Scientist: The target is a DRTGG domain-containing protein from an Acidobacteriota bacterium: MANPASSKSLTLADVRDLLEAEVLNGNDLSIKVETIGAADLLSDVLATSKPGTLLLTGLVSAQVIRTAIITDLCGVVFVRGKRPTEDIISLARESNIPVLATKLRMFEAAGRLYKAISEIQ

The starting minibinder is: HSKKKKEKVKQLIKLFIFLVFYVEDNGLGDKEKEIKKLMKKFGKALAKYAKGEDKEKVIKKMRRIVYKLLKLFGDEEVRNVLYLMLKILQ

A model of the two together, with the target as the first chain:
């Protein structure tokens, strides 16, 4: 029983709790996070992201949500206390893109998620 | 071969869709007609590229259109996407 044979992965609910995040859009937090990306340049997200990626970003624009749609991200976390405007949240709702916000800075947010993933595996 | 080209096509489609969304979301002022015309031409060329038709000529046409779009867009994220298209189309 000591063998960590669990293949449990983080859910958006786990991310909310770990990052002390506010959920700004999303009604299914059981969605699994396949991987985590941190980027402030959308061209990098478009070039490299895989479906099921959770994006951590400090960039606030509608194009973040559009990029999430294009690359099939599982959600977006705005870091550093950045808050999307109401029109961005409305776009996320219409497109079924989960959106969280945390006061944590990028390094701390990514670090907490990395530590949590390491403890599962 | 075909796997690398298939990936280039997929990537170009993603970048093109980004431009379509950007145009839908933002006012383009007096450049709107020219941008939409160029994007329509790019979409047609991309379709030919995906089918394997006239590869070298189609790539040159797409690159020419991207250079024209670079003259029309000022937004930094859009310009980054256009530069990525040129990198793929080399």
């Amino acid at each position: 029983m000591a063998n960590p044979a669990s293949s449990k992965s983080l859910t958006l609910a786990d991310v909310r709790d770990l990052l002390e995040a506010e959920v700004l859009n999303g009604n299914d937090l059981s969605i699994k996070v396949e991987t985590i990306g941190a980027a402030d340049l959308l061209s990098d997200v478009l070039a490299t992201s895989k479906p099921g990626t959770l994006l951590l970003t400090g960039l606030v624009s509608a194009q973040v949500i559009r990029t999430a749609i294009i690359t099939d991200l599982c959600g977006v976390v705005f870091v550093r206390g950045k808050r999307p405007t109401e029109d961005i949240i409305s776009l996320a709702r219409e497109s079924n893109i989960p959106v969280l916000a945390t006061k944590l800075r990028m390094f701390e947010a990514a670090g907490r998620l990395y530590k949590a993933i390491s403890e599962i595996q | 071969h075909s796997k690398k080209k298939k990936e280039k096509v997929k990537q170009l489609i993603k970048l093109f869709i980004f431009l379509v969304f950007y145009v839908e979301d933002n006012g383009l002022g007096d450049k709107e007609k020219e941008i939409k015309k160029l994007m329509k031409k790019f979409g047609k060329a991309l379709a030919k590229y995906a089918k394997g038709e006239d590869k070298e000529k189609v790539i040159k046409k797409m690159r020419r259109i991207v250079y024209k779009l670079l003259k029309l867009f000022g937004d930094e994220e859009v310009r980054n996407v256009l530069y990525l298209m040129l990198k793929i189309l080399q």

Colleague: All structures and binding effects here are inferred by computation, not observed.

Scientist: The first step substitutes Gln11Glu, Asp25Gly and Glu77Leu in the binder. I need something at least as good as the start. Does it clear that bar?

Colleague: No, it is predicted to fall far short, with no reliable placement. Asp25 loses the side chain that engages the target's Gln63 and Arg66, and leucine cannot repeat Glu77's hydrogen bond to the target's Leu42 backbone. Either could matter. The start remains the template for further substitutions.

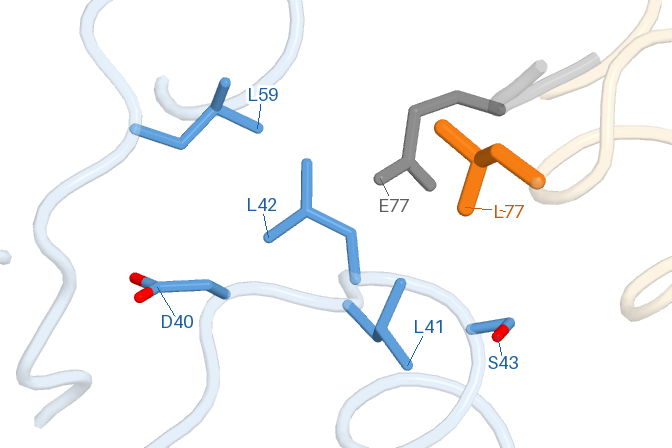
Glu77Leu near target Leu42 and Ser43, with the old side chain gray, the new one orange and target residues blue. These views use one predicted model apiece and draw its polar contacts as dashes; the text counts only contacts that most of the models share.

Scientist: Are Glu24Val, Asp25Glu and Glu77Lys likely to strengthen binding?

Colleague: No, they probably weaken it greatly, and the pose becomes uncertain. Valine cannot keep Glu24's salt bridge to the target's Arg66, glutamate lengthens Asp25's reach, and lysine reverses the charge beside the target's Leu42.

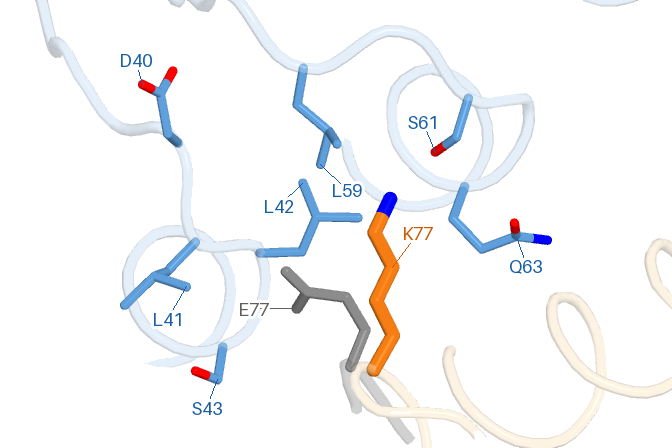
Glu77Lys overlaid on the template's pose, near target Asp40, Leu42 and Gln63.

Scientist: Label Ile17Lys with Leu70Lys as gain, loss or neutral.

Colleague: A predicted gain, and the new template. Lys17 rests against the target's Ile70 as isoleucine does, plausibly through its hydrocarbon stem. Binder position 70 has no lasting target contact either way, so the contacts don't explain the improvement.

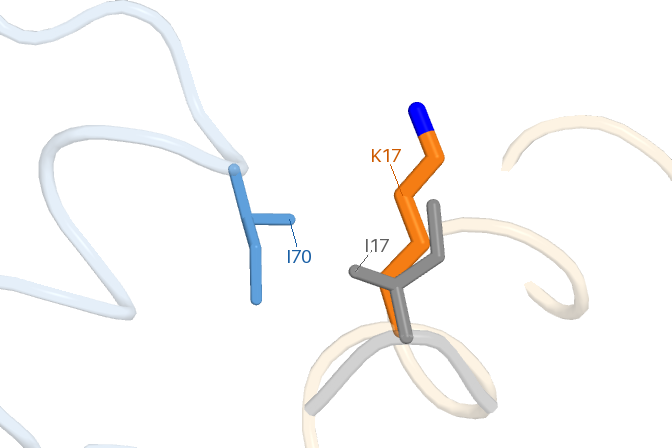
Ile17Lys beside target Ile70.

Scientist: Does Lys14Arg with Phe18Tyr at least match the template?

Colleague: No, it is predicted to fall short. Arg14 keeps lysine's contacts with the target's Leu46 backbone and Ile70, adding Ser49 and Thr71. Tyr18 keeps phenylalanine's contacts with the target's Leu42, Leu46 and Gln63, adding Ile70. More contact need not help; perhaps the hydroxyl suits this greasy patch poorly.

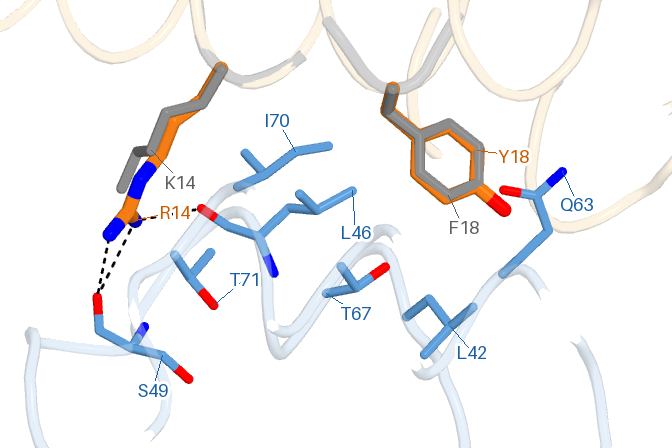
Phe18Tyr and Lys14Arg among target Leu42, Leu46, Ser49 and Ile70.

Scientist: Should Lys3Pro, Lys14Ala and Glu77Gln strengthen binding?

Colleague: Yes, a gain is predicted, and all carry forward. Position 3 stays off the interface, and Ala14 gives up lysine's hydrogen bond. On helix 4, Glu77 hydrogen-bonds to the target's Leu42 and Ser43 backbone; Gln77 bonds to that of Asp40 and Leu42, and reaches Leu59 and Gln63. An amide can donate as well as accept hydrogen bonds, which may suit this acidic loop. The binder's Gln11 and Asp75 also gain hydrogen bonds while Asp25 loses one, so the credit is hard to assign.

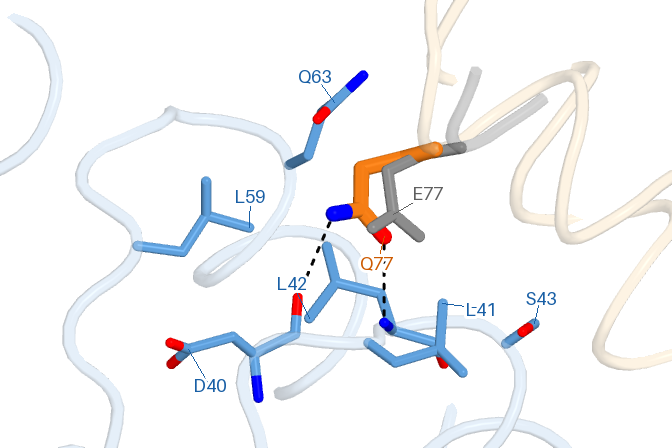
Glu77Gln with target Asp40, Leu42, Leu59 and Gln63.

Scientist: How would you label Phe18Leu, Tyr22Asp and Asp75Gln?

Colleague: A large predicted loss, without a dependable pose. Leucine may underfill the space Phe18 occupies against the target's Leu42, Leu46 and Gln63. Tyr22 only grazes that Gln63, but Asp75 hydrogen-bonds to it, so replacing Asp75 could also cost something.

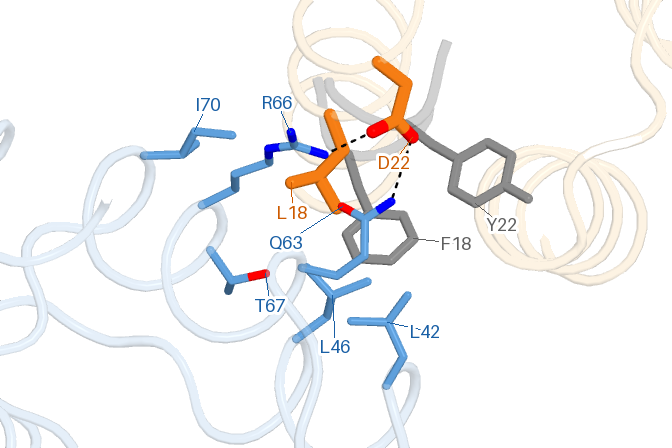
Phe18Leu and Tyr22Asp near target Leu42, Leu46 and Gln63.

Scientist: Do Phe18Gln, Val81Glu and Leu84Ser meet the template's standard?

Colleague: No, they are predicted to miss it widely, and no convincing complex forms. Phe18 covers the target's leucines, while Val81 and Leu84 lie against its Ser43. Making them all polar probably strips away surface that is favorable to bury.

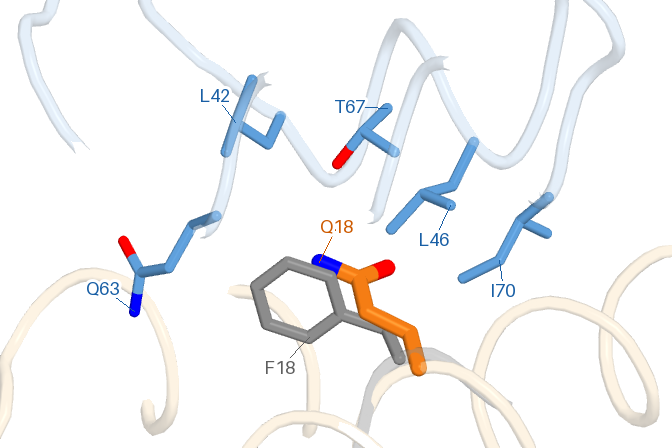
Phe18Gln overlaid on the template's pose, near target Leu42, Leu46 and Gln63.

Scientist: Are Ala14Leu, Leu15Trp, Phe18Asp and Val78Ala likely to tighten binding?

Colleague: No, they probably weaken it greatly, and the binder sits differently. Position 15 leaves the target's Leu46, with tryptophan meeting Leu42, Gln63, Arg66 and Thr67. Asp18 abandons the target's leucines for a salt bridge with Arg66, which Leu14 also touches, and Ala78 makes no stable contact. These new interactions apparently cannot replace the old hydrophobic fit.

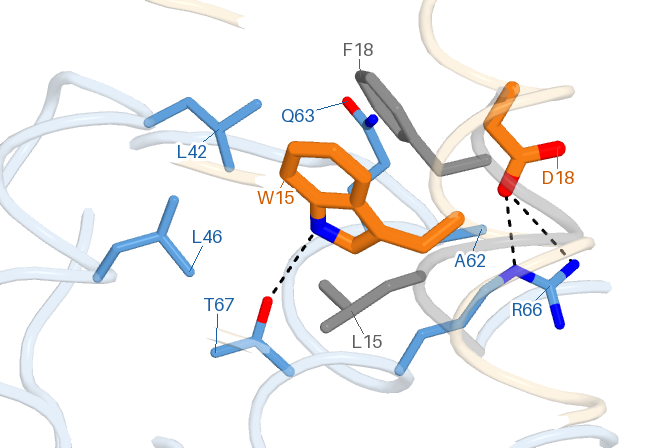
Leu15Trp and Phe18Asp near target Leu42, Gln63 and Arg66, with the old binder overlaid on the new pose.

Scientist: Gain, loss or neutral for Phe21Arg, Val78Gln and Leu84Trp?

Colleague: A large predicted loss, with the placement unresolved. Phe21 lies across the target's Arg66, Ile69 and Ile70, where another arginine could be repelled. Val78 only skims the target's Gln63, while tryptophan may be too bulky for Leu84's spot by the target's Ser43.

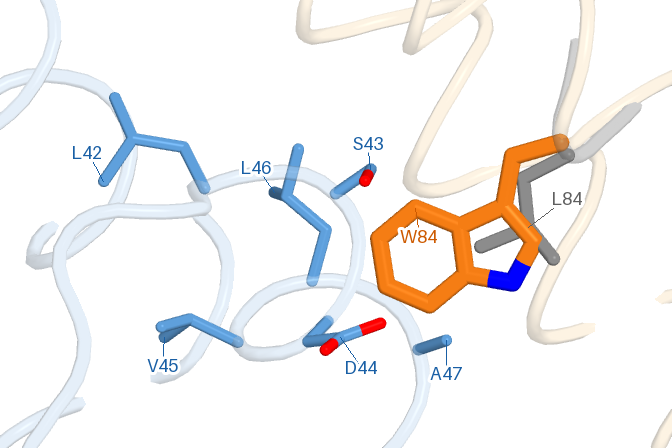
Leu84Trp overlaid on the template's pose, near target Ser43, Leu46 and Ala47.

Scientist: Is a variant with Ala14Leu, Phe18Gln, Asp25Asn and Asp75Gly at least as good as the template?

Colleague: No, it is predicted to be far worse and has no trustworthy pose. Leucine adds bulk near the target's Leu46, and the Phe18 ring disappears. So do the charge pairing Asp25 with the target's Arg66 and the side chain linking Asp75 to its Gln63.

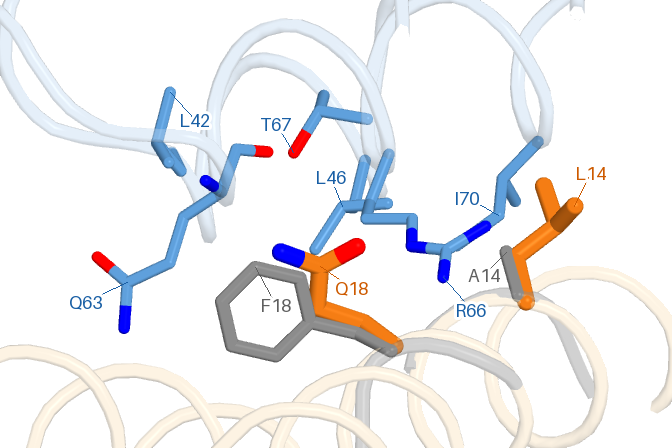
Phe18Gln and Ala14Leu overlaid on the template's pose, near target Leu42, Leu46 and Ile70.

Scientist: Would Ala14Gly with Gln77Ala strengthen binding?

Colleague: No, a steep drop is predicted, and docking becomes uncertain. Alanine cannot make Gln77's hydrogen bonds to the target's Asp40 and Leu42 backbone. Ala14 has only light contact to lose, but glycine may loosen helix 1.

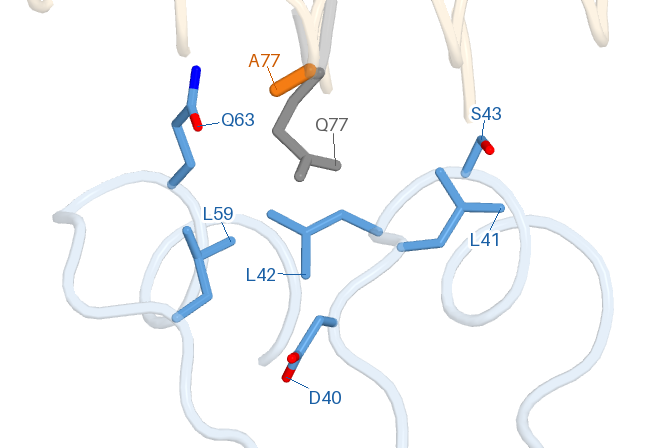
Gln77Ala overlaid on the template's pose, near target Asp40, Leu42 and Leu59.

Scientist: What label goes on Leu15His with Glu53Lys?

Colleague: A predicted loss. His15 still meets the target's Leu46, but a polar ring is probably a poorer partner than leucine. The binder's Gln77 also trades contact with the target's Gln63 for Leu41. Position 53 lies in a loop off the interface, though an indirect effect is possible.

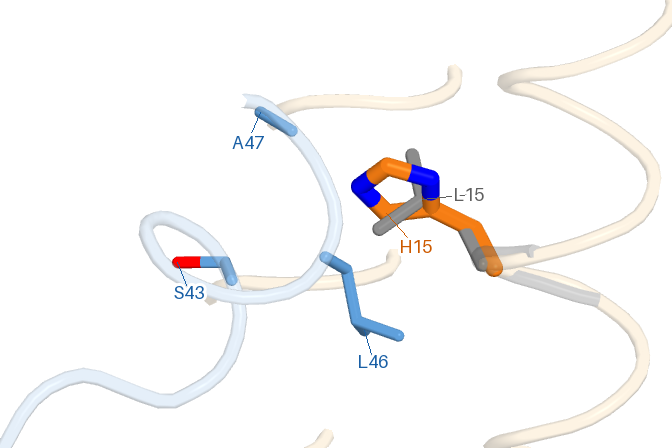
Leu15His near target Ser43, Leu46 and Ala47.

Scientist: Do Lys17Ile, Tyr22Phe and Gln77Glu hold the template's level?

Colleague: No, they are predicted to fall far below it. Ile17 still touches the target's Ile70, and Phe22 sits more firmly against its Gln63. Glu77 keeps the target's Leu42 but loses Asp40, Leu59 and Gln63, and the binder's Asp75 loses its hydrogen bond. That fits a preference for the amide at 77, though the restored Ile17 may contribute too.

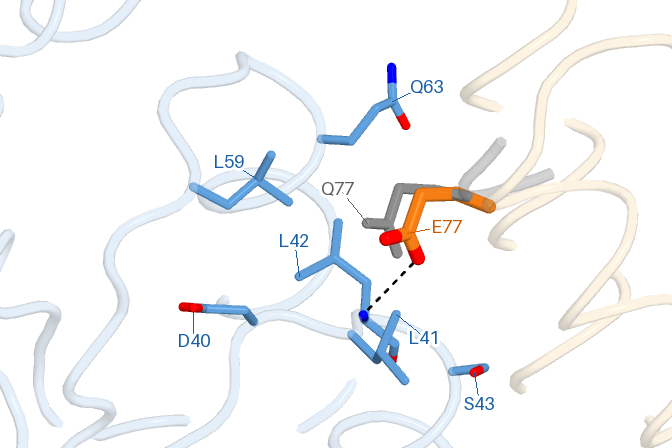
Gln77Glu with target Asp40, Leu42, Leu59 and Gln63.

Scientist: Are Ala14Leu, Phe21Pro and Gln77Leu likely to improve binding?

Colleague: No, they probably weaken it sharply, leaving no credible pose. Proline removes the ring lying over the target's Arg66 and Ile70 and may kink helix 1, where Leu14 adds bulk. Leu77 is near glutamine's size but cannot hydrogen-bond to the target's loop through its side chain.

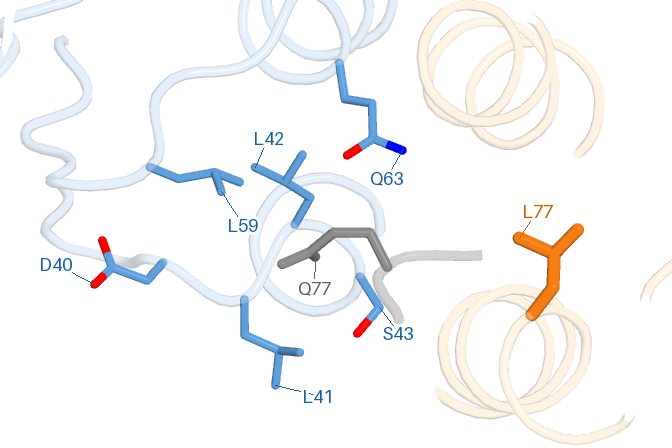
Gln77Leu overlaid on the template's pose, near target Asp40, Leu42 and Leu59.

Scientist: Classify Lys17Phe, Phe21Gln and Gln77Trp as gain, loss or neutral.

Colleague: A large predicted loss, with no settled placement. Around the target's Ile70, a ring appears at binder position 17 and vanishes from 21, which may not be an even trade. Tryptophan may also crowd Gln77's niche by the target's Leu42, Leu59 and Gln63.

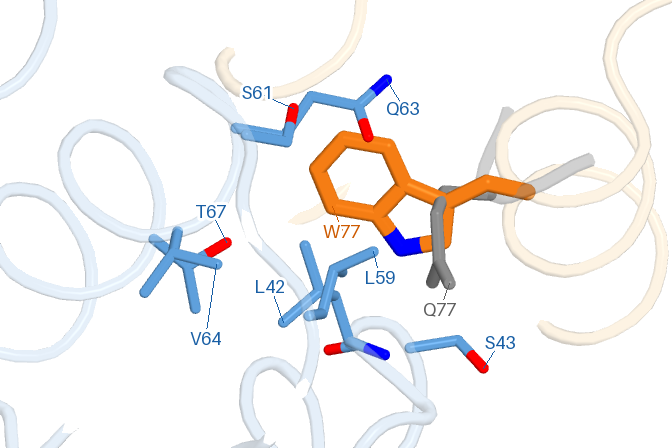
Gln77Trp overlaid on the template's pose, near target Leu42, Leu59 and Gln63.

Scientist: Do Phe21Tyr, Phe73Ile, Asn80Ser and Leu84Thr clear the template's bar?

Colleague: Yes, they are predicted to surpass it, giving a new template. Tyr21 keeps a ring against the target's Arg66 and Ile70, though it loses Ile69. Ser80 retains asparagine's contact with the target's Leu41 and adds a hydrogen bond to Ser43, which the smaller Thr84 only brushes. Position 73 stays off the interface, and Ala14 settles against the target's Leu46. Small hydroxyl side chains may suit the area around Ser43, but no substitution is isolated.

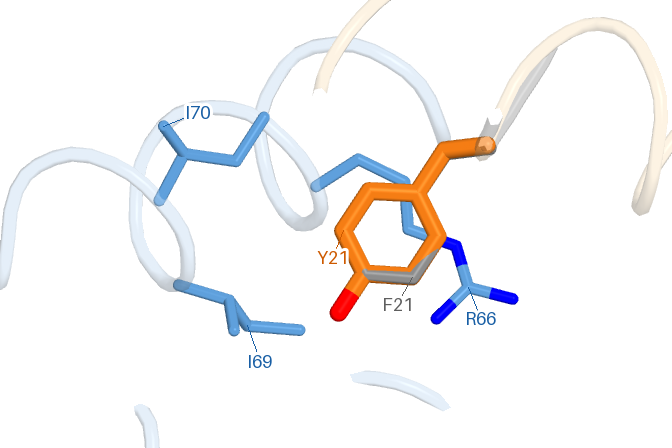
Phe21Tyr beside target Arg66, Ile69 and Ile70.

Scientist: Can we expect stronger binding from Ala14Gly, Phe18Leu, Glu24Met and Asp25Pro?

Colleague: No, it is probably much weaker, and the pose is unreliable. Glu24 has no persistent contact by now, but the other substitutions shrink the side chains facing the target's Leu46 and remove the salt bridge to its Arg66. Glycine and proline could also destabilize helix 1.

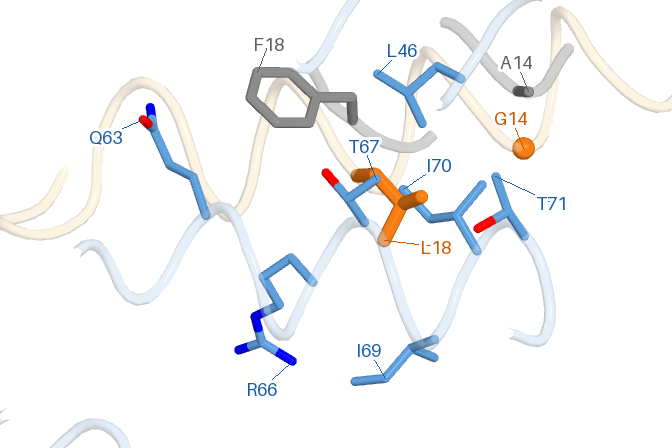
Phe18Leu and Ala14Gly overlaid on the template's pose, near target Leu46, Gln63 and Ile70.

Scientist: Which design comes out best overall?

Colleague: The one carrying Lys3Pro, Lys14Ala, Ile17Lys, Phe21Tyr, Leu70Lys, Phe73Ile, Glu77Gln, Asn80Ser and Leu84Thr. It is predicted to be far better than the start, with a confidently modelled interface: HSPKKKEKVKQLIALFKFLVYYVEDNGLGDKEKEIKKLMKKFGKALAKYAKGEDKEKVIKKMRRIVYKLKKLIGDEQVRSVLYTMLKILQ

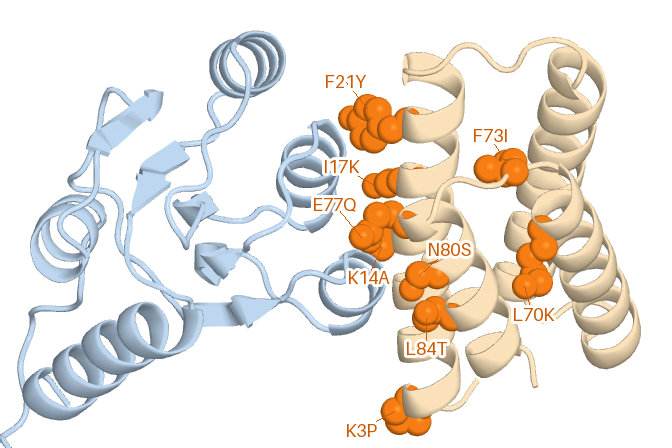
The final complex, with the target pale blue, the binder pale orange and side chains that differ from the start as orange spheres.

Scientist: What does this target want from a binder?

Colleague: The predictions favor hydrophobic cover from helix 1: Phe18 against the target's Leu42, Leu46 and Gln63, with Leu15 and a small Ala14 at Leu46. They favor an aromatic ring at binder position 21 over the target's Arg66 and Ile70, with Lys17 alongside. Polar contacts surround that center: the binder's Asp25 pairs with Arg66, its Asp75 with Gln63, and its Gln11 with the Ala47 backbone.

From helix 4, they favor glutamine at 77 to hydrogen-bond with the target's Asp40 and Leu42 backbone, and compact side chains at 80, 81 and 84 around its Ser43.

They disfavor replacing Phe18, Asp25 or Gln77, removing the ring at 21, making Leu15 polar, and putting glycine or proline in the contacting stretch of helix 1. Since substitutions always come in groups, these preferences are inferred from recurring patterns rather than established one residue at a time.